Reading an antibody interface on a heavy metal transporter

The surface covered by this antibody was made mostly of loops, with the edges of strands and a short stretch of helix alongside. It belonged to a heavy metal transporter from Actinomycetes, possibly a single domain of that protein.

The target sequence was: MSTQTFHATGLTCGHCASAVQEELTALDGVEGAEVTVVKDGASTIVVTTVRDLGQDEVSAALDEAGGYELVTPLGA

The starting antibody Fv was: VH: QVQLQQSAAELARPGASVKMSCKASGYTSTDFGFHWVKQRPGQGLEWIGYIIPSYGAAEYNQNFKDKTTLTADKSSSTAYMQLNSLTSEDSAVYYCARRDELGREYYWGQGTLVTVSA VL: DIVLTQSPASLAVSLGQRATISCRASESVSYDGENDLNWFQQTPGQPPKLLIYGASNLASGVPARFSGSGSGTDFSLNIHPMEEDDTAMYFCQQDFTKPWTFGGGTKLEIK

Co-folded model of the target and the binder:
Amino acid sequence: MSTQTFHATGLTCGHCASAVQEELTALDGVEGAEVTVVKDGASTIVVTTVRDLGQDEVSAALDEAGGYELVTPLGA
Amino acid sequence: QVQLQQSAAELARPGASVKMSCKASGYTSTDFGFHWVKQRPGQGLEWIGYIIPSYGAAEYNQNFKDKTTLTADKSSSTAYMQLNSLTSEDSAVYYCARRDELGREYYWGQGTLVTVSA
Amino acid sequence: DIVLTQSPASLAVSLGQRATISCRASESVSYDGENDLNWFQQTPGQPPKLLIYGASNLASGVPARFSGSGSGTDFSLNIHPMEEDDTAMYFCQQDFTKPWTFGGGTKLEIK
């Protein structure tokens, strides 16, 4: 069991957070997801998993949840 | 305290582009968005979008997605907005704004007037 | 887009009296007890200023004579007692769903 941290833009409320949690926990090997919403910034998503998630599958889950965009800090 | 200084007024012809700036000074994070808001005389306020300097990531109101390009320079705490293919409908005051981390205060620039005339 | 309808469009109030401005959203801007409805004041020639966030919370430095209430789709801004400096335009704004939108504004002036 390990954790991965992702950042996303586009989330505005608790409903957005719940939708993201739903899509991420539906991925194989994901035990949970905690979302901290920042309306005018990058929201933080911490997933608890038994495997490493790829950026493409996380991006697809975010898009399915509500068209949210996976982002990384500049210079990463 | 925190100040947002916007660039000078622009006079432009239809079809041109203009690029304006919004520089933050004082203690400010680069992890929160610089919002841009349009105000036409008698038209109220329209949210254009925001840019997060530390991510280079922007969120747009779809009505402005083809009209505007938002960029930022993290090192200088400056956000930019370019308006493309100007028409008379783009004549307005454009404000930049940022909220504090707790959302209890907004800091606003003084506005940049854009006048589009033939 | 969530449309915010303010009423009245214009309001004149005597000094010391109560001013009430309404904002109605075309869809709920509330979730799990949180109301994503803000109020801004704008005096001529100035940028907007945040008065109320989350429907009912006073922004930094805003006097207690301003208050907000409401939930779901129906919200109000109250000013009591009305003071001369309160002559301005007032806008509600939702940050619940993008695009974030503003009400059409209410002009408030001294009767």
């Amino acid at each position: 069991m390990s954790t991965q941290t992702f950042h996303a833009t586009g989330l505005t409320c608790g409903h957005c957070a719940s939708a993201v949690q739903e899509e991420l926990t539906a991925l194989d090997g994901v035990e949970g997801a905690e979302v901290t919403v920042v309306k005018d910034g990058a929201s933080t998503i911490v997933v608890t998993t038994v495997r490493d998630l790829g950026q493409d599958e996380v991006s697809a889950a975010l898009d399915e949840a509500g068209g949210y965009e996976l982002v990384t800090p500049l210079g990463a | 305290q925190v100040q947002l200084q916007q660039s000078a007024a622009e006079l432009a012809r239809p079809g041109a582009s203009v690029k304006m700036s919004c520089k933050a000074s004082g203690y400010t994070s680069t992890d929160f968005g610089f919002h841009w808001v349009k105000q036409r005389p008698g038209q109220g306020l329209e949210w254009i979008g925001y840019i997060i300097p530390s991510y280079g990531a922007a969120e747009y109101n779809q009505n402005f997605k083809d009209k505007t390009t938002l960029t930022a320079d993290k090192s200088s705490s400056t956000a930019y907005m370019q308006l493309n293919s100007l028409t008379s409908e783009d004549s307005a005051v454009y404000y930049c704004a940022r909220r504090d981390e707790l959302g209890r205060e907004y800091y606003w620039g003084q506005g940049t007037l854009v006048t589009v005339s033939a | 887009d969530i449309v915010l309808t303010q009423s009245p469009a214009s309001l004149a109030v005597s000094l010391g009296q109560r001013a009430t401005i309404s904002c109605r959203a075309s869809e709920s801007v509330s979730y799990d007890g949180e109301n994503d409805l803000n109020w801004f004041q704008q005096t001529p020639g100035q940028p907007p200023k945040l008065l109320i966030y989350g429907a009912s919370n006073l922004a930094s430095g805003v006097p207690a004579r301003f208050s907000g209430s409401g939930s779901g789709t129906d919200f109000s801004l109250n000013i009591h007692p009305m003071e001369e400096d309160d002559t301005a335009m007032y806008f509600c704004q939702q940050d619940f769903t993008k695009p974030w939108t503003f009400g059409g504004g209410t002009k408030l002036e001294i009767k």

All structures and changes in binding were computed, and none was checked by experiment. Antibody residues carry HC or LC, for heavy or light chain, and unlabelled residues are the target's. Numbering runs sequentially along each chain.

At the start, LC D36 and LC D95 formed salt bridges with K39, while HC G33, HC H35 and HC R99 surrounded D40. HC Y55 lay against H7, A42 and V71 to P73, and LC Y31 met the helix.

We begin with LC Y31Q and LC W100F, which left predicted affinity about the same. The glutamine stayed against G14 and H15, exchanging a hydrogen bond to S18 for one to the H15 backbone, perhaps a fair trade. The phenylalanine touched T12, whereas the tryptophan had touched K39 and D40.

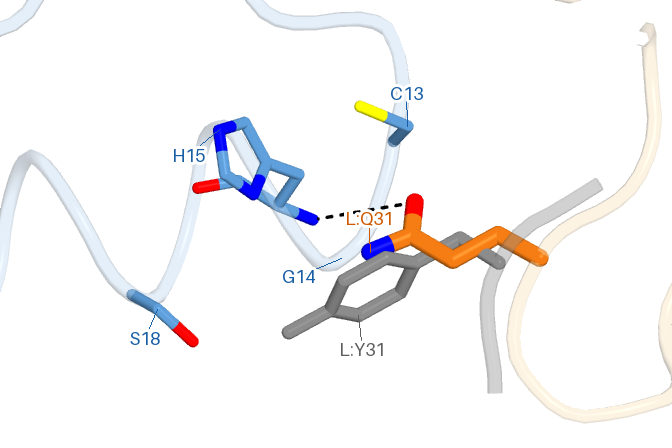
LC Y31Q is shown near C13, G14, H15 and S18, with the old side chain gray, the new one orange and target residues blue. Dashes in these pictures mark polar contacts in a single prediction; some don't hold up in repeat predictions, and the text doesn't count them.

After LC K98V and LC W100E, modelled binding remained comparable. The valine gave up faint contacts with G10 and T12, and the glutamate put negative charge beside D40. That should repel, so the contacts did not explain the tolerance.

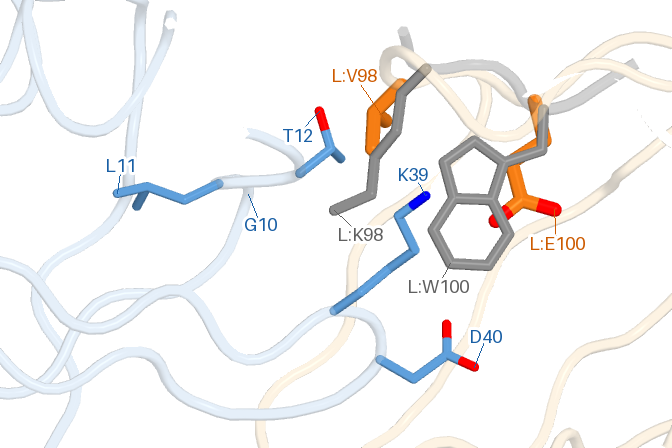
LC W100E and LC K98V are shown with G10, T12, K39 and D40.

With HC E59L and LC D36S, the antibody was predicted to bind neither more tightly nor more weakly. The leucine lost hydrogen bonds to T9 and G10, and the serine lost a salt bridge to K39. Removing the like-charge pairing with E69 may have compensated.

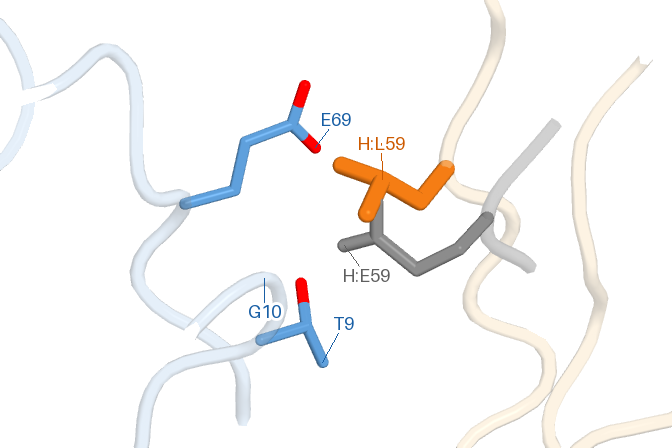
HC E59L is shown with T9, G10 and E69.

Combining HC Y50T, HC Y55W and HC G56I cost predicted affinity. The tryptophan kept its predecessor's partners and the isoleucine leaned on L74, but the short threonine no longer reached K39 or D40. LC D95 also lost some contact with K39, so a loosened hold on that loop was a plausible cause.

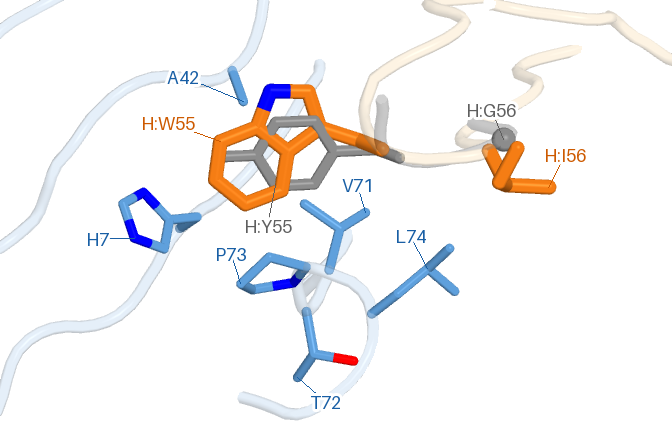
HC Y55W and HC G56I are shown with H7, A42 and V71 to L74.

The mutant carrying HC G33S and LC K98H had higher computed affinity than the starting antibody. The serine kept the backbone hydrogen bond to D40 and added bonds through its hydroxyl, while the histidine settled against T12. Either could have helped, and both were carried forward in the best design so far.

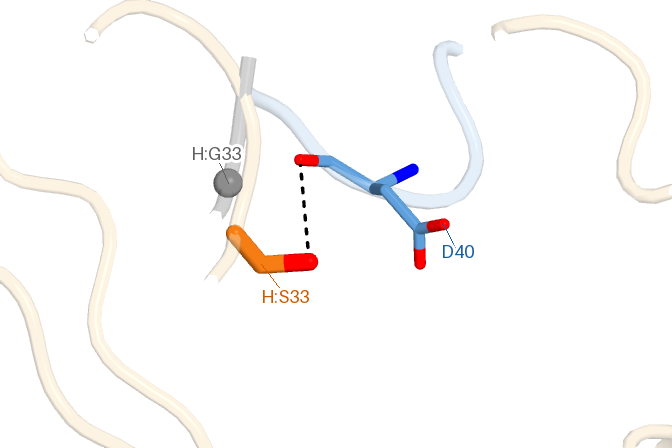
HC G33S is shown beside D40.

Following HC S33A, HC Y50W and LC D95K, predicted binding deteriorated. The alanine retained only the backbone bond to D40, and the tryptophan traded a hydrogen bond to G10 for contact with K39, D40 and G41. The lysine, like the aspartate before it, only grazed T12, though positive charge may have been unwelcome around K39.

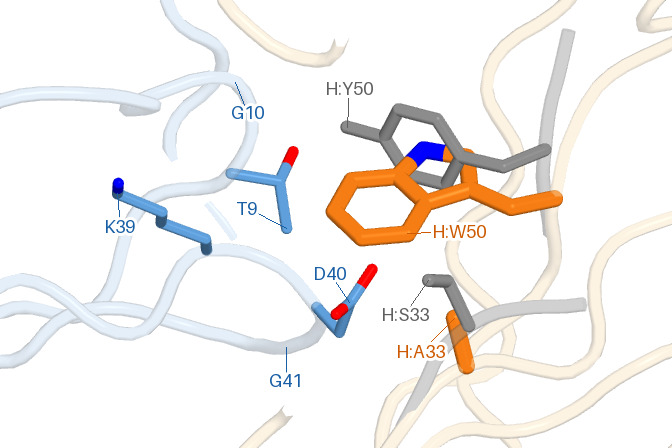
HC Y50W and HC S33A are shown with T9, G10 and K39 to G41.

Once HC I52V, HC Y55M and LC F96L were introduced, the antibody became a far weaker binder by prediction. No reliable bound arrangement emerged, so the new contacts were unknown. The original side chains had rested on T9 and G41, on A42 and V71 to P73, and on C13, respectively. Trimming them together may have removed too much support.

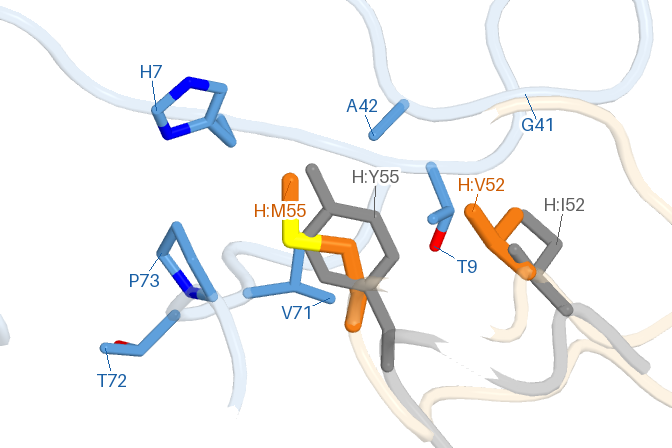
HC Y55M and HC I52V are shown with H7, T9, G41, A42 and V71 to P73.

With LC V29L and LC F96Y, predicted affinity was neither gained nor lost. LC position 29 remained without a lasting target contact. The tyrosine preserved the backbone bond to T12 and the contact with C13, and also engaged H15, without evident benefit.

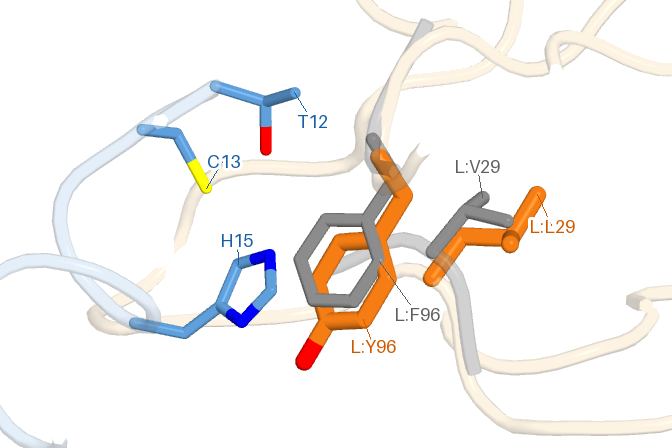
LC F96Y and LC V29L are shown with T12, C13 and H15.

Pairing HC F32M with LC F96Y gave computed affinity similar to that of the best design so far. The methionine covered V38 and D40 as the phenylalanine had, suggesting that a flexible nonpolar side chain could serve there. The tyrosine kept the T12 bond but lost contact with C13.

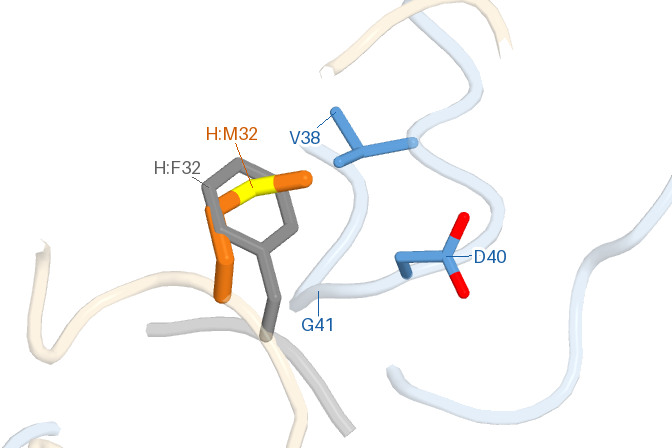
HC F32M is shown with V38, D40 and G41.

After HC D31E, HC S33G and LC W100Y, modelled binding improved. The glutamate, like the aspartate, merely brushed D40 to A42, and restoring glycine removed the serine's extra bonds. However, where the tryptophan had lost steady contact, the tyrosine touched T12 and hydrogen-bonded to D40. HC H35 and HC Y50 also closed against D40, so the aspartate may have been better enclosed. All three mutations were kept.

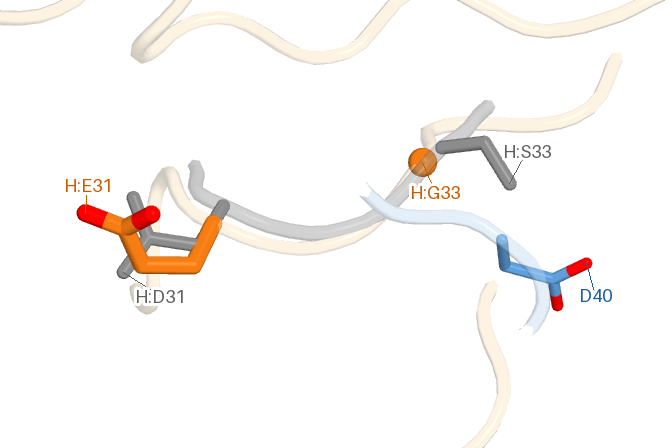
HC S33G and HC D31E are shown with D40.

The combination of HC P53Y and LC D95G made a weaker predicted binder. HC position 53 still only skimmed L74. The glycine kept a backbone bond to K39 but lost the salt bridge and side-chain contact, a likely cost, although replacing the proline could also have disturbed its loop.

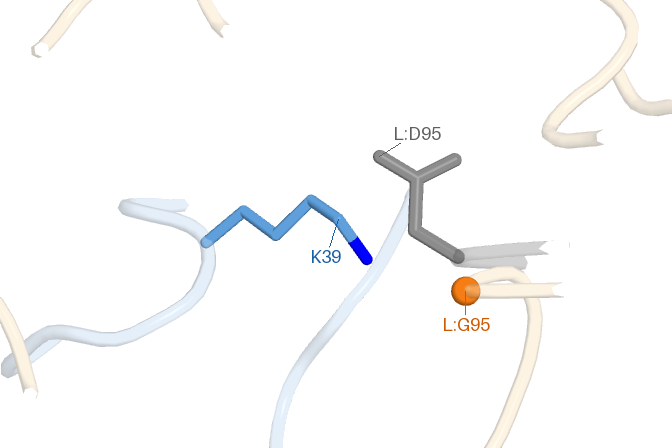
LC D95G is shown beside K39.

When HC F32M and LC F96Y were applied to this newer background, predicted affinity neither rose nor fell appreciably. The methionine only grazed V38, where the phenylalanine had rested, while the tyrosine held both T12 and C13. The extra hydroxyl apparently offered little.

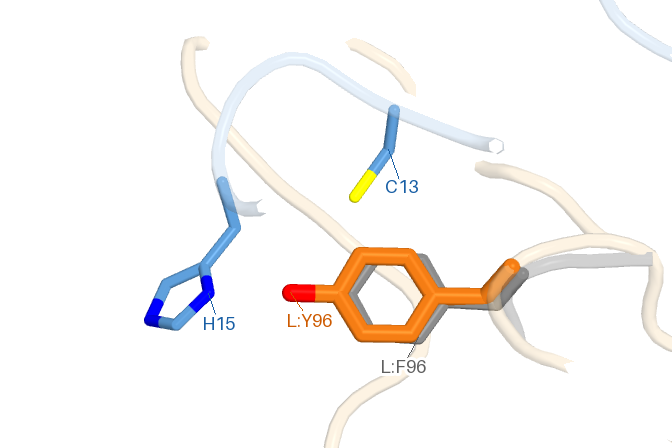
LC F96Y is shown with C13 and H15.

The mutant with HC S54G and LC P99Q showed higher computed affinity than the best design so far, and replaced it. The glycine kept the backbone bond to L74, and LC position 99 had no steady target contact before or after. Elsewhere, HC A57 met V71, HC E59 rested on T9, and LC H98 bonded to the G66 backbone, while some contacts with T12 disappeared. Greater backbone freedom may have let the loops settle differently.

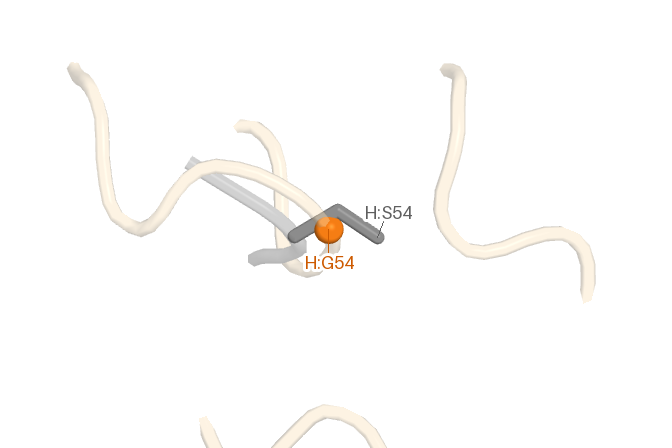
HC S54G is shown, with no target residue close enough to be drawn.

After HC F32L and HC E59Q, predicted binding stayed comparable. The leucine touched D40 instead of V38, and the glutamine lost the hydrogen bonds to T9 and G10. As with the earlier leucine at HC position 59, those bonds appeared dispensable.

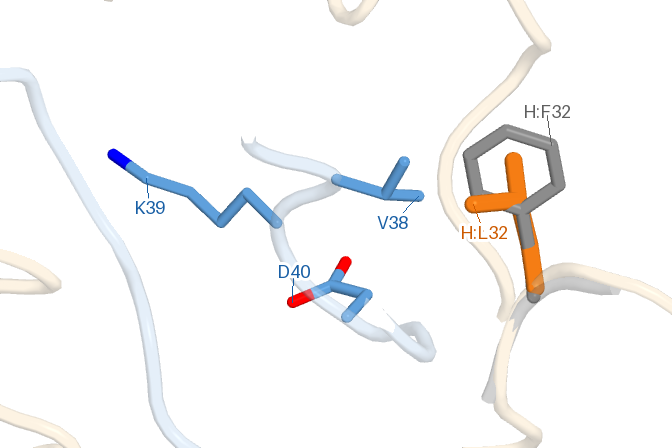
HC F32L is shown with V38, K39 and D40.

With HC A58S and LC Y31A in place, the antibody was expected to bind more weakly. HC position 58 stayed at the fringe of E69. The alanine still touched H15 but lost G14 and the hydrogen bond to S18, probably weakening the hold on the helix.

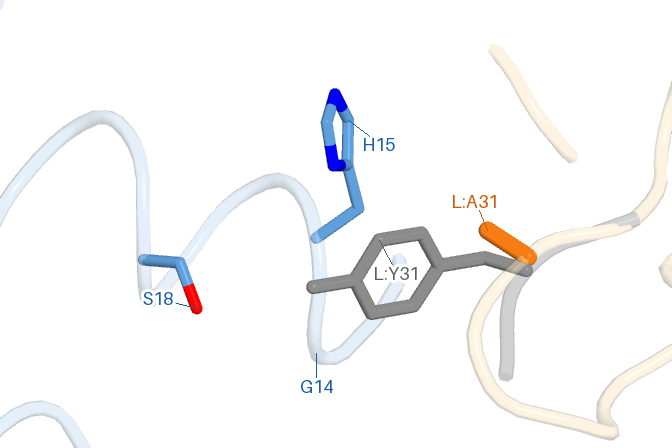
LC Y31A is shown with G14, H15 and S18.

As a result of LC Y31F, LC T97G and LC H98V, predicted affinity was lost. The phenylalanine stayed against G14 and H15 but lacked the hydroxyl that had bonded to S18. LC position 97 still only brushed T12, and the valine kept contact with G10 but lost the G66 bond. Either missing hydrogen bond could have mattered.

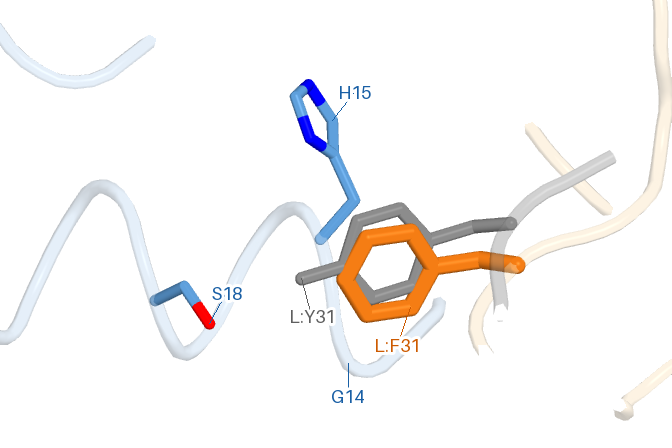
LC Y31F is shown with G14, H15 and S18.

The best design overall carried HC D31E, HC S54G, LC K98H, LC P99Q and LC W100Y. It was predicted to bind far better than the start, with a confidently modelled interface.

Its sequence was: VH: QVQLQQSAAELARPGASVKMSCKASGYTSTEFGFHWVKQRPGQGLEWIGYIIPGYGAAEYNQNFKDKTTLTADKSSSTAYMQLNSLTSEDSAVYYCARRDELGREYYWGQGTLVTVSA VL: DIVLTQSPASLAVSLGQRATISCRASESVSYDGENDLNWFQQTPGQPPKLLIYGASNLASGVPARFSGSGSGTDFSLNIHPMEEDDTAMYFCQQDFTHQYTFGGGTKLEIK

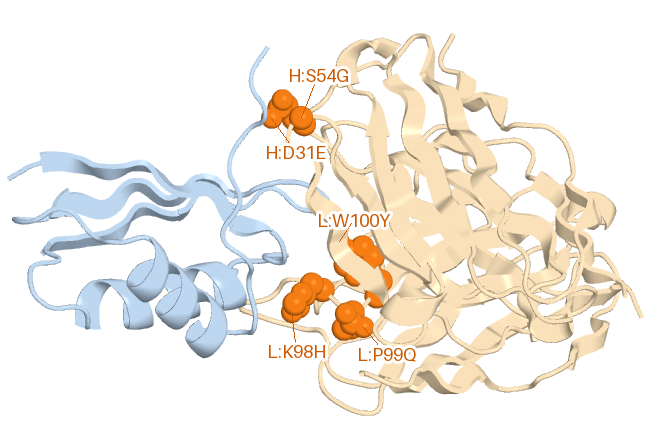
The whole final complex is shown with the target pale blue, the antibody pale orange and side chains that differ from the start as orange spheres.

So what did this target want? Mutations always came in groups, so these preferences are inferences. The predictions favored complementary charges around K39 and D40: acidic LC D95 facing the lysine, and basic HC R99 facing the aspartate, supported by HC H35, HC Y50, LC Y100 and the backbone of HC G33.

Around that centre, they favored bulky side chains at HC I52 on G41, HC Y55 on V71 to P73, and LC position 96 on C13, where phenylalanine or tyrosine served. The helix suited a hydrogen-bonding tyrosine or glutamine at LC position 31. Histidine at LC position 98 reached G66, and the flexible pairing of HC G54 and LC Q99 fared well. HC positions 32 and 59 were forgiving.

The predictions argued against removing the acid at LC position 95, replacing HC Y50 with threonine or tryptophan, leaving LC position 31 without a polar side chain, or trimming HC I52, HC Y55 and LC F96 together.